Researcher: The target is a four helix bundle protein from Bdellovibrionales: MIEKFDAFVLAKEFYDKSKYLKLPPFLKDQLLRASSSIALNLAEGSGKRTLEDQRRFYSIAFGSLRECQAILMLENINDPNLIKMADRLGAMLFKLSRSKTEKTDRKQ

The starting nanobody, numbered sequentially along its chain, is: QVQLQESGGGLVQAGGSLRLSCVASGRGFDERLFVWFRQAPGKERKFVAAIFDTSTLYAESVKGRFTISRDNAKNTVHLQMNSLKPEDTAVYYCHSGRRGSDVGYWGKGTQVTVSS

The two are predicted to dock like this:
Amino acid sequence: MIEKFDAFVLAKEFYDKSKYLKLPPFLKDQLLRASSSIALNLAEGSGKRTLEDQRRFYSIAFGSLRECQAILMLENINDPNLIKMADRLGAMLFKLSRSKTEKTDRKQ
Amino acid sequence: QVQLQESGGGLVQAGGSLRLSCVASGRGFDERLFVWFRQAPGKERKFVAAIFDTSTLYAESVKGRFTISRDNAKNTVHLQMNSLKPEDTAVYYCHSGRRGSDVGYWGKGTQVTVSS
Repeated sequence: MIEKFDAFVLAKEFYDKSKYLKLPPFLKDQLLRASSSIALNLAEGSGKRTLEDQRRFYSIAFGSLRECQAILMLENINDPNLIKMADRLGAMLFKLSRSKTEKTDRKQ
Repeated sequence: QVQLQESGGGLVQAGGSLRLSCVASGRGFDERLFVWFRQAPGKERKFVAAIFDTSTLYAESVKGRFTISRDNAKNTVHLQMNSLKPEDTAVYYCHSGRRGSDVGYWGKGTQVTVSS
């Protein structure tokens, strides 16, 4: 099972939907930076040679998701689909940032 | 099992253009994420662009200059590189992953050299 792929697709979708939110310009800029960072760090991590390096990028992506969630809460965004997307993405990123299996995952 | 073969690299003057291709063997091309990475001498490998279906993502340093695309009939992903700069000089690698697999595949790379 490859959660990196599913996480990347969901992160891109979350970013795309974030573009349509009505927010003060300052917070809109912060949200788009943080949400694009999720997808970018997933992509960067997928190219790293060691599992430790991959997890470092996935942890950064997870922090960026938390920043997105904080902004949504500050502005009382209650879109249930967007909230569900963030929750699903958070679960995937949490797992990816804690993946332990280097040999099973990459080569044997 | 997937094999990836890059082509289209070469020497070009700054401001010029190159088009890289990544041909994927095996089945499931339509379901695959494709990513271009590049590695400059002495540097670690860095993300350039990605495509899944019609959805694309670019590194900030190449946005507006590079375009990733796919040709499903030929099982090929392209990277159109315009307005090339000396800092784009690198070996460019094609990388691919697929839903339901932890295994990612790498091509052997194609050299791009941009002279001033």

Modeller: The structures here are all computed, so every effect on binding is a prediction and not a measurement.

Researcher: The first round puts p.Arg99Met into the binder's CDR3. What happens?

Modeller: The variant is expected to be a weaker binder than the start, so Arg99 stays. Methionine keeps a long side chain but drops the positive charge. Neither design can be placed reliably on the target, so contacts cannot explain the difference.

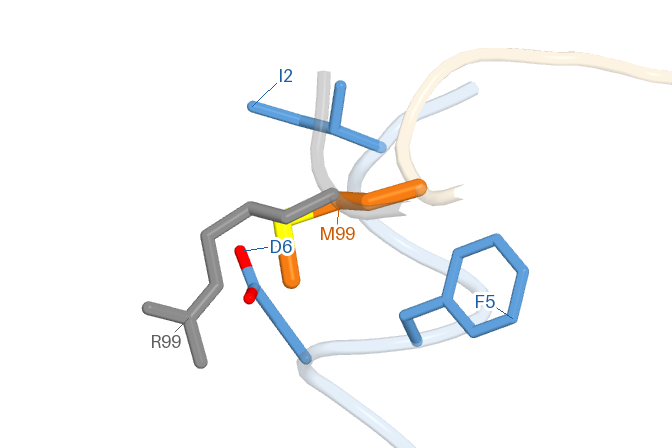
Binder p.Arg99Met, with the old side chain in gray, the new one in orange, and target Ile2, Phe5 and Asp6 in blue. Each close-up shows one of several predicted models, with close polar atoms joined by dashes; some don't hold up in repeat predictions, and the text doesn't count them.

Researcher: What about p.Gly104Asp, also in CDR3?

Modeller: This is expected to be a stronger binder, and it becomes the best design so far. The nanobody now takes up a credible position, with its Asp104 forming a salt bridge to target Lys4. Glycine has no side chain to offer that lysine, so the new charge pair plausibly helps anchor the loop.

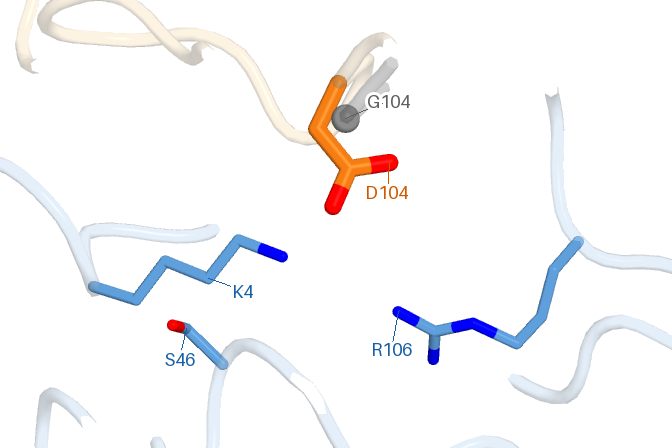
Binder p.Gly104Asp with target Lys4, Ser46 and Arg106.

Researcher: With Asp104 carried forward, what does p.Asp102Trp do in the same loop?

Modeller: It is expected to make a weaker binder and is dropped. Binder Asp102 rests against target Ile2, whereas with tryptophan the docking becomes uncertain. A large ring may be hard to accommodate here, even beside a hydrophobic residue.

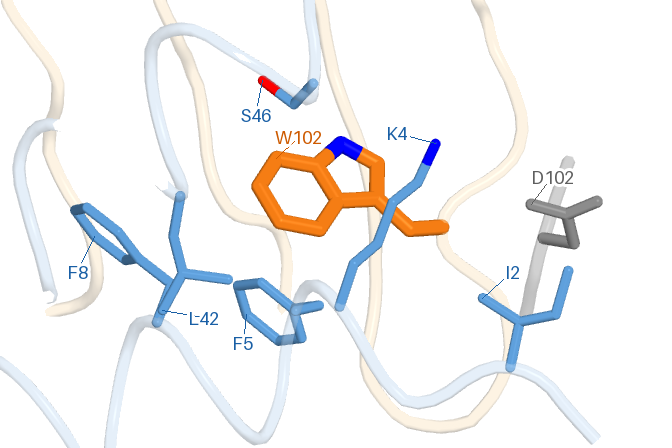
Binder p.Asp102Trp laid onto the earlier design's pose, with target Ile2, Lys4, Phe5, Phe8, Leu42 and Ser46.

Researcher: Back at binder position 99, how does p.Arg99Tyr fare?

Modeller: A weaker binder is expected, so arginine stays. Arg99 lies against target Phe5 and Asp6, and the tyrosine variant has no dependable placement. A flexible, positive side chain probably suits that aromatic and acidic pair better than a neutral ring does.

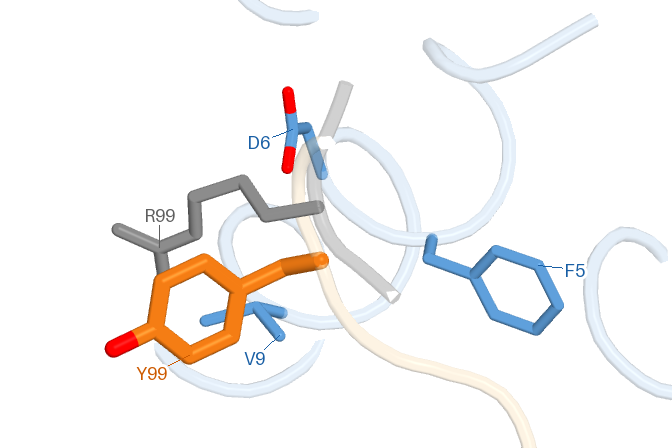
Binder p.Arg99Tyr with target Phe5, Asp6 and Val9.

Researcher: And p.Asp102Val in CDR3?

Modeller: Predicted binding is about the same, and the substitution is not kept. Valine touches target Ile2 as aspartate does, while binder Arg99 gains a salt bridge to target Glu13 with no net benefit. The negative charge at binder position 102 therefore seems dispensable.

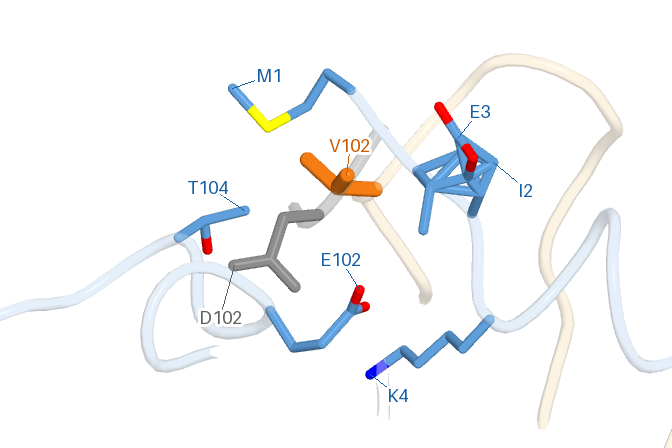
Binder p.Asp102Val with target Met1, Ile2, Glu3, Lys4, Glu102 and Thr104.

Researcher: What comes of p.Val103Tyr, one residue along?

Modeller: That variant is expected to be a far weaker binder, so valine remains. Binder Val103 has no consistent contact with the target, yet tyrosine leaves the complex without a reliable arrangement. No lost contact accounts for this, though the larger side chain might disturb the shape of CDR3.

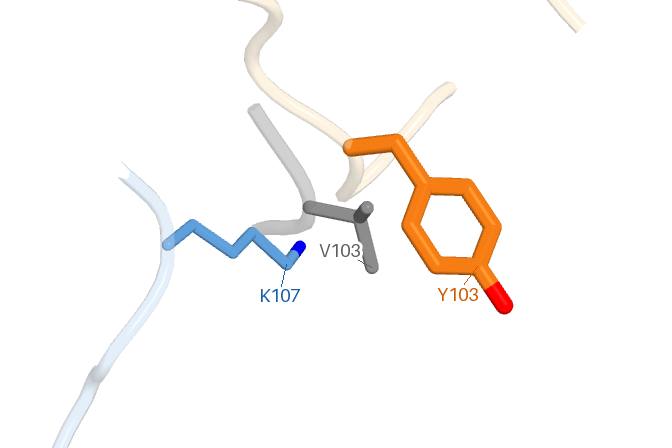
Binder p.Val103Tyr with target Lys107.

Researcher: Moving to CDR2, what does p.Phe52Tyr change?

Modeller: It is expected to be an equally good binder, and the best design so far keeps Phe52. Phenylalanine sits against target Phe5 and Val9, while tyrosine retains only the Val9 contact. The added hydroxyl appears to be tolerated beside this hydrophobic patch.

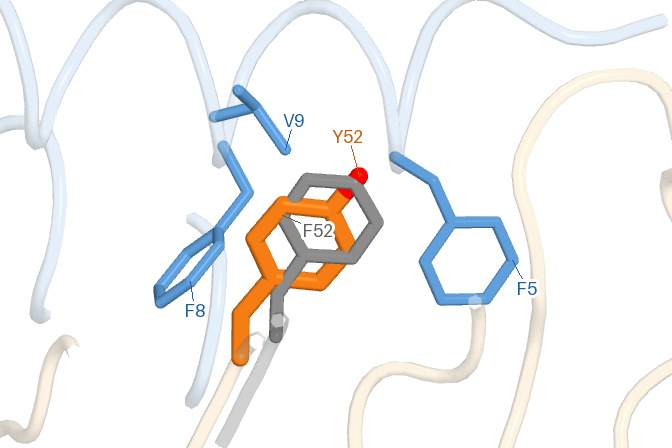
Binder p.Phe52Tyr with target Phe5, Phe8 and Val9.

Researcher: How about p.Ser55Trp in that loop?

Modeller: Little change in binding is expected, and serine stays. Binder Ser55 touches target Lys12, and tryptophan extends that contact to target Phe8, Tyr15 and Ala39. The contacts do not show why covering more surface brings no gain.

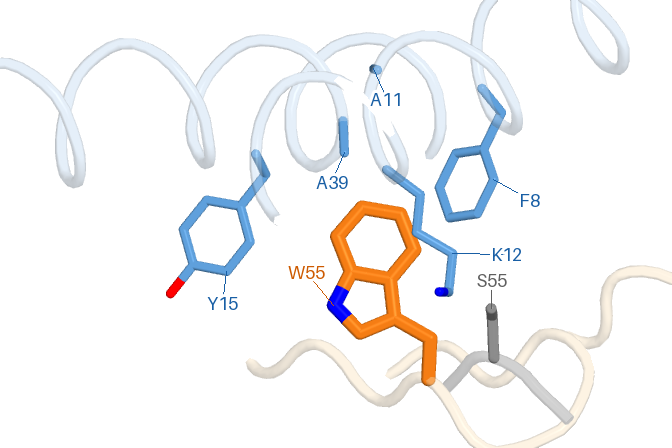
Binder p.Ser55Trp with target Phe8, Ala11, Lys12, Tyr15 and Ala39.

Researcher: What is the effect of p.Leu57Asp, also in CDR2?

Modeller: A far weaker binder is expected, so leucine is retained. Binder Leu57 nestles against target Phe8, Ala39 and Leu40, and with aspartate no trustworthy docking emerges. The likely cause is that a short, charged side chain loses hydrophobic packing and is costly to bury against these nonpolar residues.

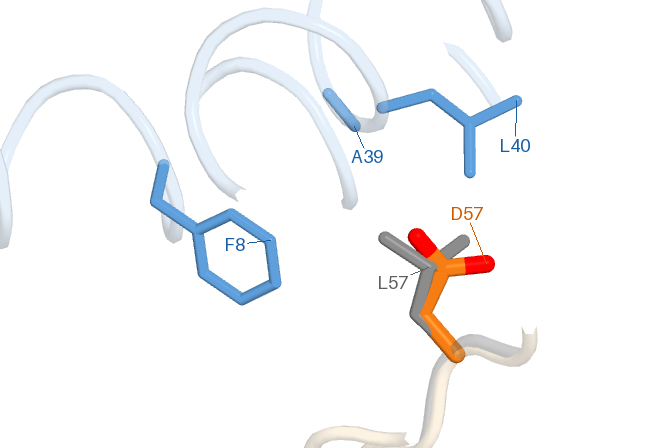
Binder p.Leu57Asp laid onto the earlier design's pose, with target Phe8, Ala39 and Leu40.

Researcher: And p.Phe52Leu?

Modeller: This one is expected to be a weaker binder and is set aside. The binder ring that meets target Phe5 and Val9 is gone, and the nanobody's position becomes unclear. Leucine is hydrophobic too, so that property alone seems insufficient here.

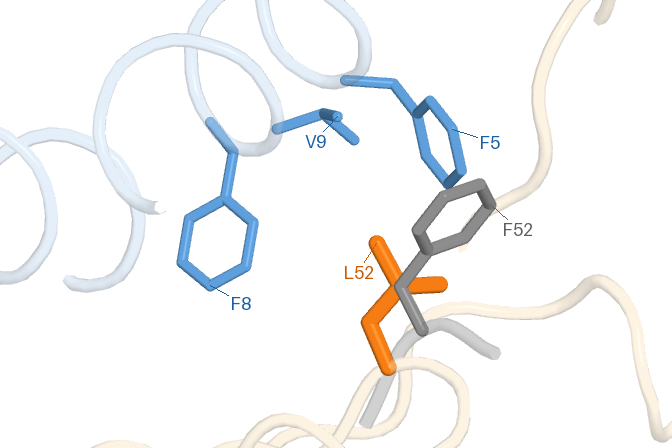
Binder p.Phe52Leu with target Phe5, Phe8 and Val9.

Researcher: In CDR3, how does p.Arg99Lys compare?

Modeller: It is expected to bind about as well, and Arg99 stays. Lysine keeps the contact with target Phe5 but loses the one with target Asp6. Since methionine and tyrosine both fare worse, the positive charge shared by lysine and arginine may be what matters.

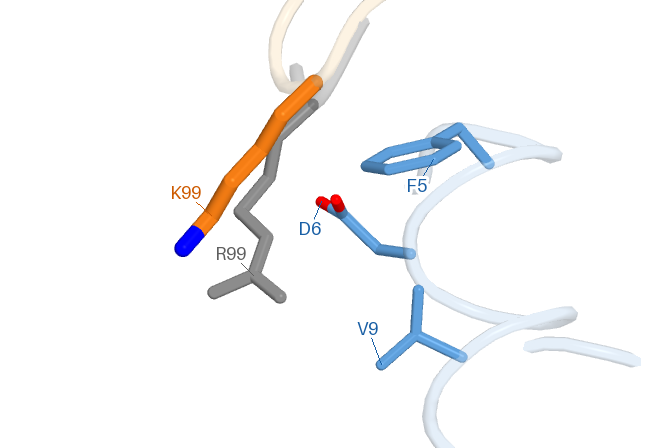
Binder p.Arg99Lys with target Phe5, Asp6 and Val9.

Researcher: What does p.Phe52Ile give in CDR2?

Modeller: The prediction is a binder of similar strength, so it is not adopted. Isoleucine holds on to target Phe5 but not Val9, and binder Thr56 gains a backbone hydrogen bond to target Lys12. A ring is apparently not essential. Isoleucine branches closer to the backbone than leucine, and that shape or the new bond might explain their different results.

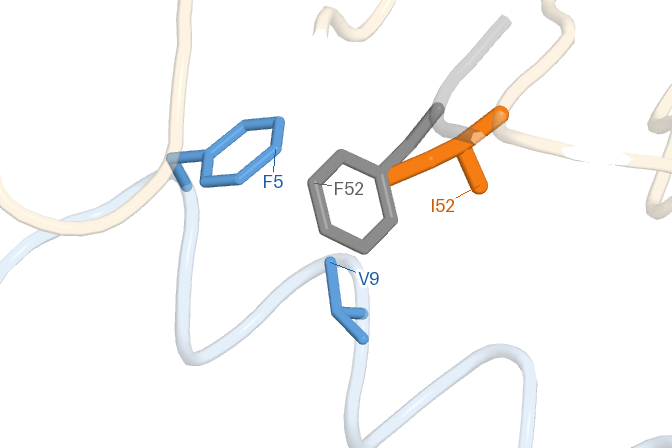
Binder p.Phe52Ile with target Phe5 and Val9.

Researcher: What happens with p.Gly97Phe in CDR3?

Modeller: It is expected to be a stronger binder, and Phe97 joins Asp104 in the best design so far. Glycine makes no lasting contact, whereas the new ring lies against target Lys4, Phe5 and Ser46. It probably fills unused space, where the target's aromatic ring and the carbon chain of its lysine offer nonpolar surface.

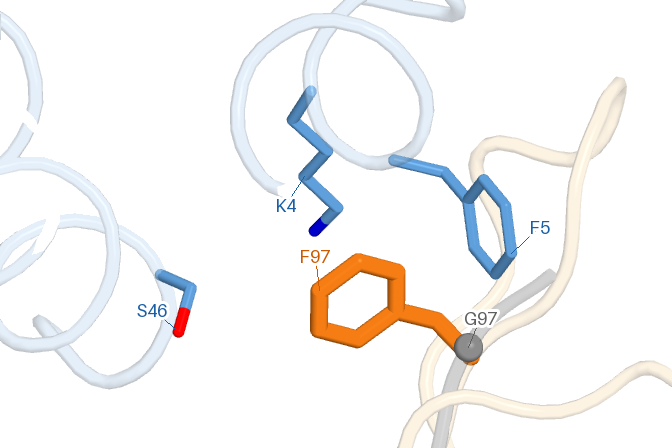
Binder p.Gly97Phe with target Lys4, Phe5 and Ser46.

Researcher: On that design, how does p.Asp30Glu/p.Phe52Tyr do, spanning CDR1 and CDR2?

Modeller: Together they are expected to give a stronger binder, and both are carried forward. Binder residue 30 has no regular target contact as either acid, and Tyr52 meets target Phe5 and Val9 just as Phe52 does. The contacts thus leave the gain unexplained. Tyr52 alone is neutral in the earlier design, but that one lacks Phe97, so neither substitution can take the credit.

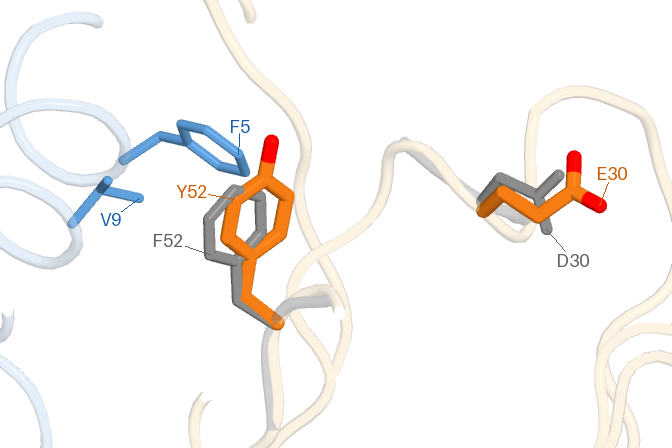
Binder p.Asp30Glu/p.Phe52Tyr with target Phe5 and Val9.

Researcher: What about p.Arg99Ser/p.Asp102Glu, both in CDR3?

Modeller: The result is expected to be a far weaker binder, and neither is kept. In the best design so far, Arg99 lies against target Phe5 and Asp6 and forms a salt bridge with the latter. Serine still touches Phe5 but offers Asp6 only a hydrogen bond. Binder Asp102 grazes target Met1 and Ile2, while glutamate brushes only Met1, and binder Ala50 loses its contact with target Phe8. Losing the positive charge is a plausible cause, but this round cannot separate the two substitutions.

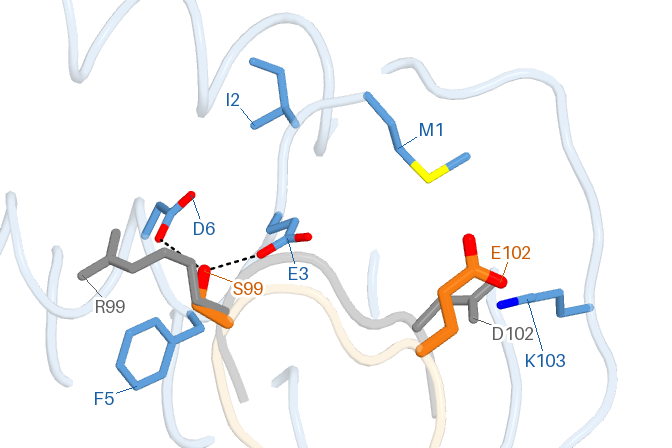
Binder p.Arg99Ser/p.Asp102Glu with target Met1, Ile2, Glu3, Phe5, Asp6 and Lys103.

Researcher: And p.Gly28Thr/p.Asp53Tyr, in CDR1 and CDR2?

Modeller: That pair is expected to yield a weaker binder and is discarded. Neither binder position engages the target consistently, before or after, but binder Arg99 loses its packing against target Asp6. An indirect change in loop shape is possible, and it could come from either substitution.

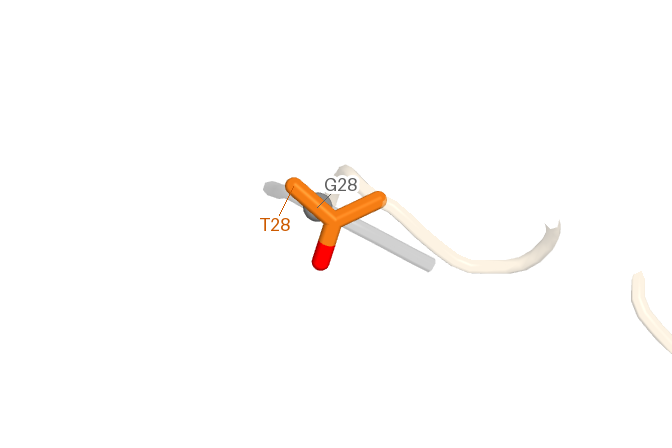
Binder p.Gly28Thr, with no target residue near enough to be drawn.

Researcher: How does p.Asp102Trp behave in the current CDR3?

Modeller: Here it is expected to be a far weaker binder, so Asp102 stays. Tryptophan presses against target Met1, where aspartate only skims Met1 and Ile2. Binder Arg45 also ceases to sit near the like-charged target Arg49, which should help if anything. These contacts do not explain the decline, although tryptophan is unfavorable here in both backgrounds.

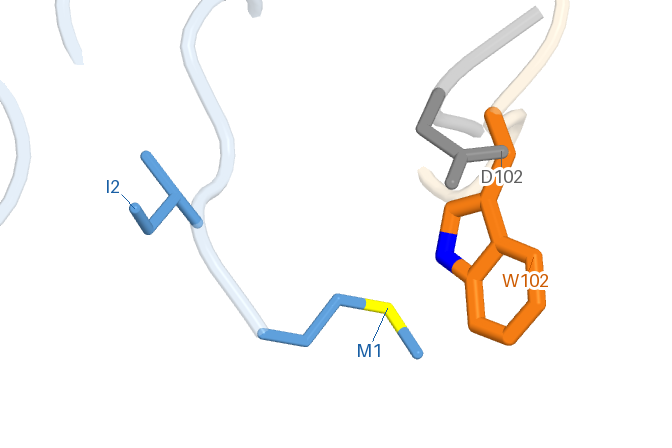
Binder p.Asp102Trp with target Met1 and Ile2.

Researcher: Which design comes out best overall?

Modeller: The one carrying p.Asp30Glu/p.Phe52Tyr/p.Gly97Phe/p.Gly104Asp. It is expected to be a far stronger binder than the start, though its modelled interface is only moderately certain. Its sequence is: QVQLQESGGGLVQAGGSLRLSCVASGRGFEERLFVWFRQAPGKERKFVAAIYDTSTLYAESVKGRFTISRDNAKNTVHLQMNSLKPEDTAVYYCHSFRRGSDVDYWGKGTQVTVSS

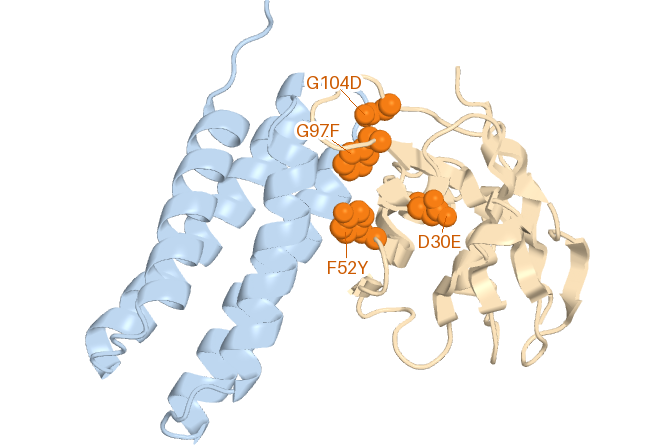
The whole final complex, with the target in pale blue, the binder in pale orange, and side chains that differ from the start as orange spheres.

Researcher: So what does this target want from a binder?

Modeller: The predictions favor hydrophobic cover for its helices, with complementary charges alongside. On the binder, that means an aromatic side chain at 97 against target Lys4, Phe5 and Ser46, and a nonpolar one such as leucine at 57 against target Phe8, Ala39 and Leu40. Binder position 52, beside target Phe5 and Val9, accepts phenylalanine, tyrosine or isoleucine. The favored charges are an acid at binder position 104 for target Lys4, and arginine or lysine at 99 near target Phe5 and Asp6.

Other modelled contacts go untested by substitution. Binder Leu33 and Ala50 help cover target Phe8. In the binder's framework, Phe47 lies on target Leu40, Ala43 and Glu44, while binder Phe37 and Trp106 meet target Gly47. Binder Glu44 forms a salt bridge with target Lys48, and binder Gln39 hydrogen bonds to target Arg49.

In the binder, the predictions argue against aspartate at 57, leucine at 52, removing the positive charge at 99, and large aromatic rings at 102 or 103. Nor do they reward extra contact for its own sake, as tryptophan at 55 shows.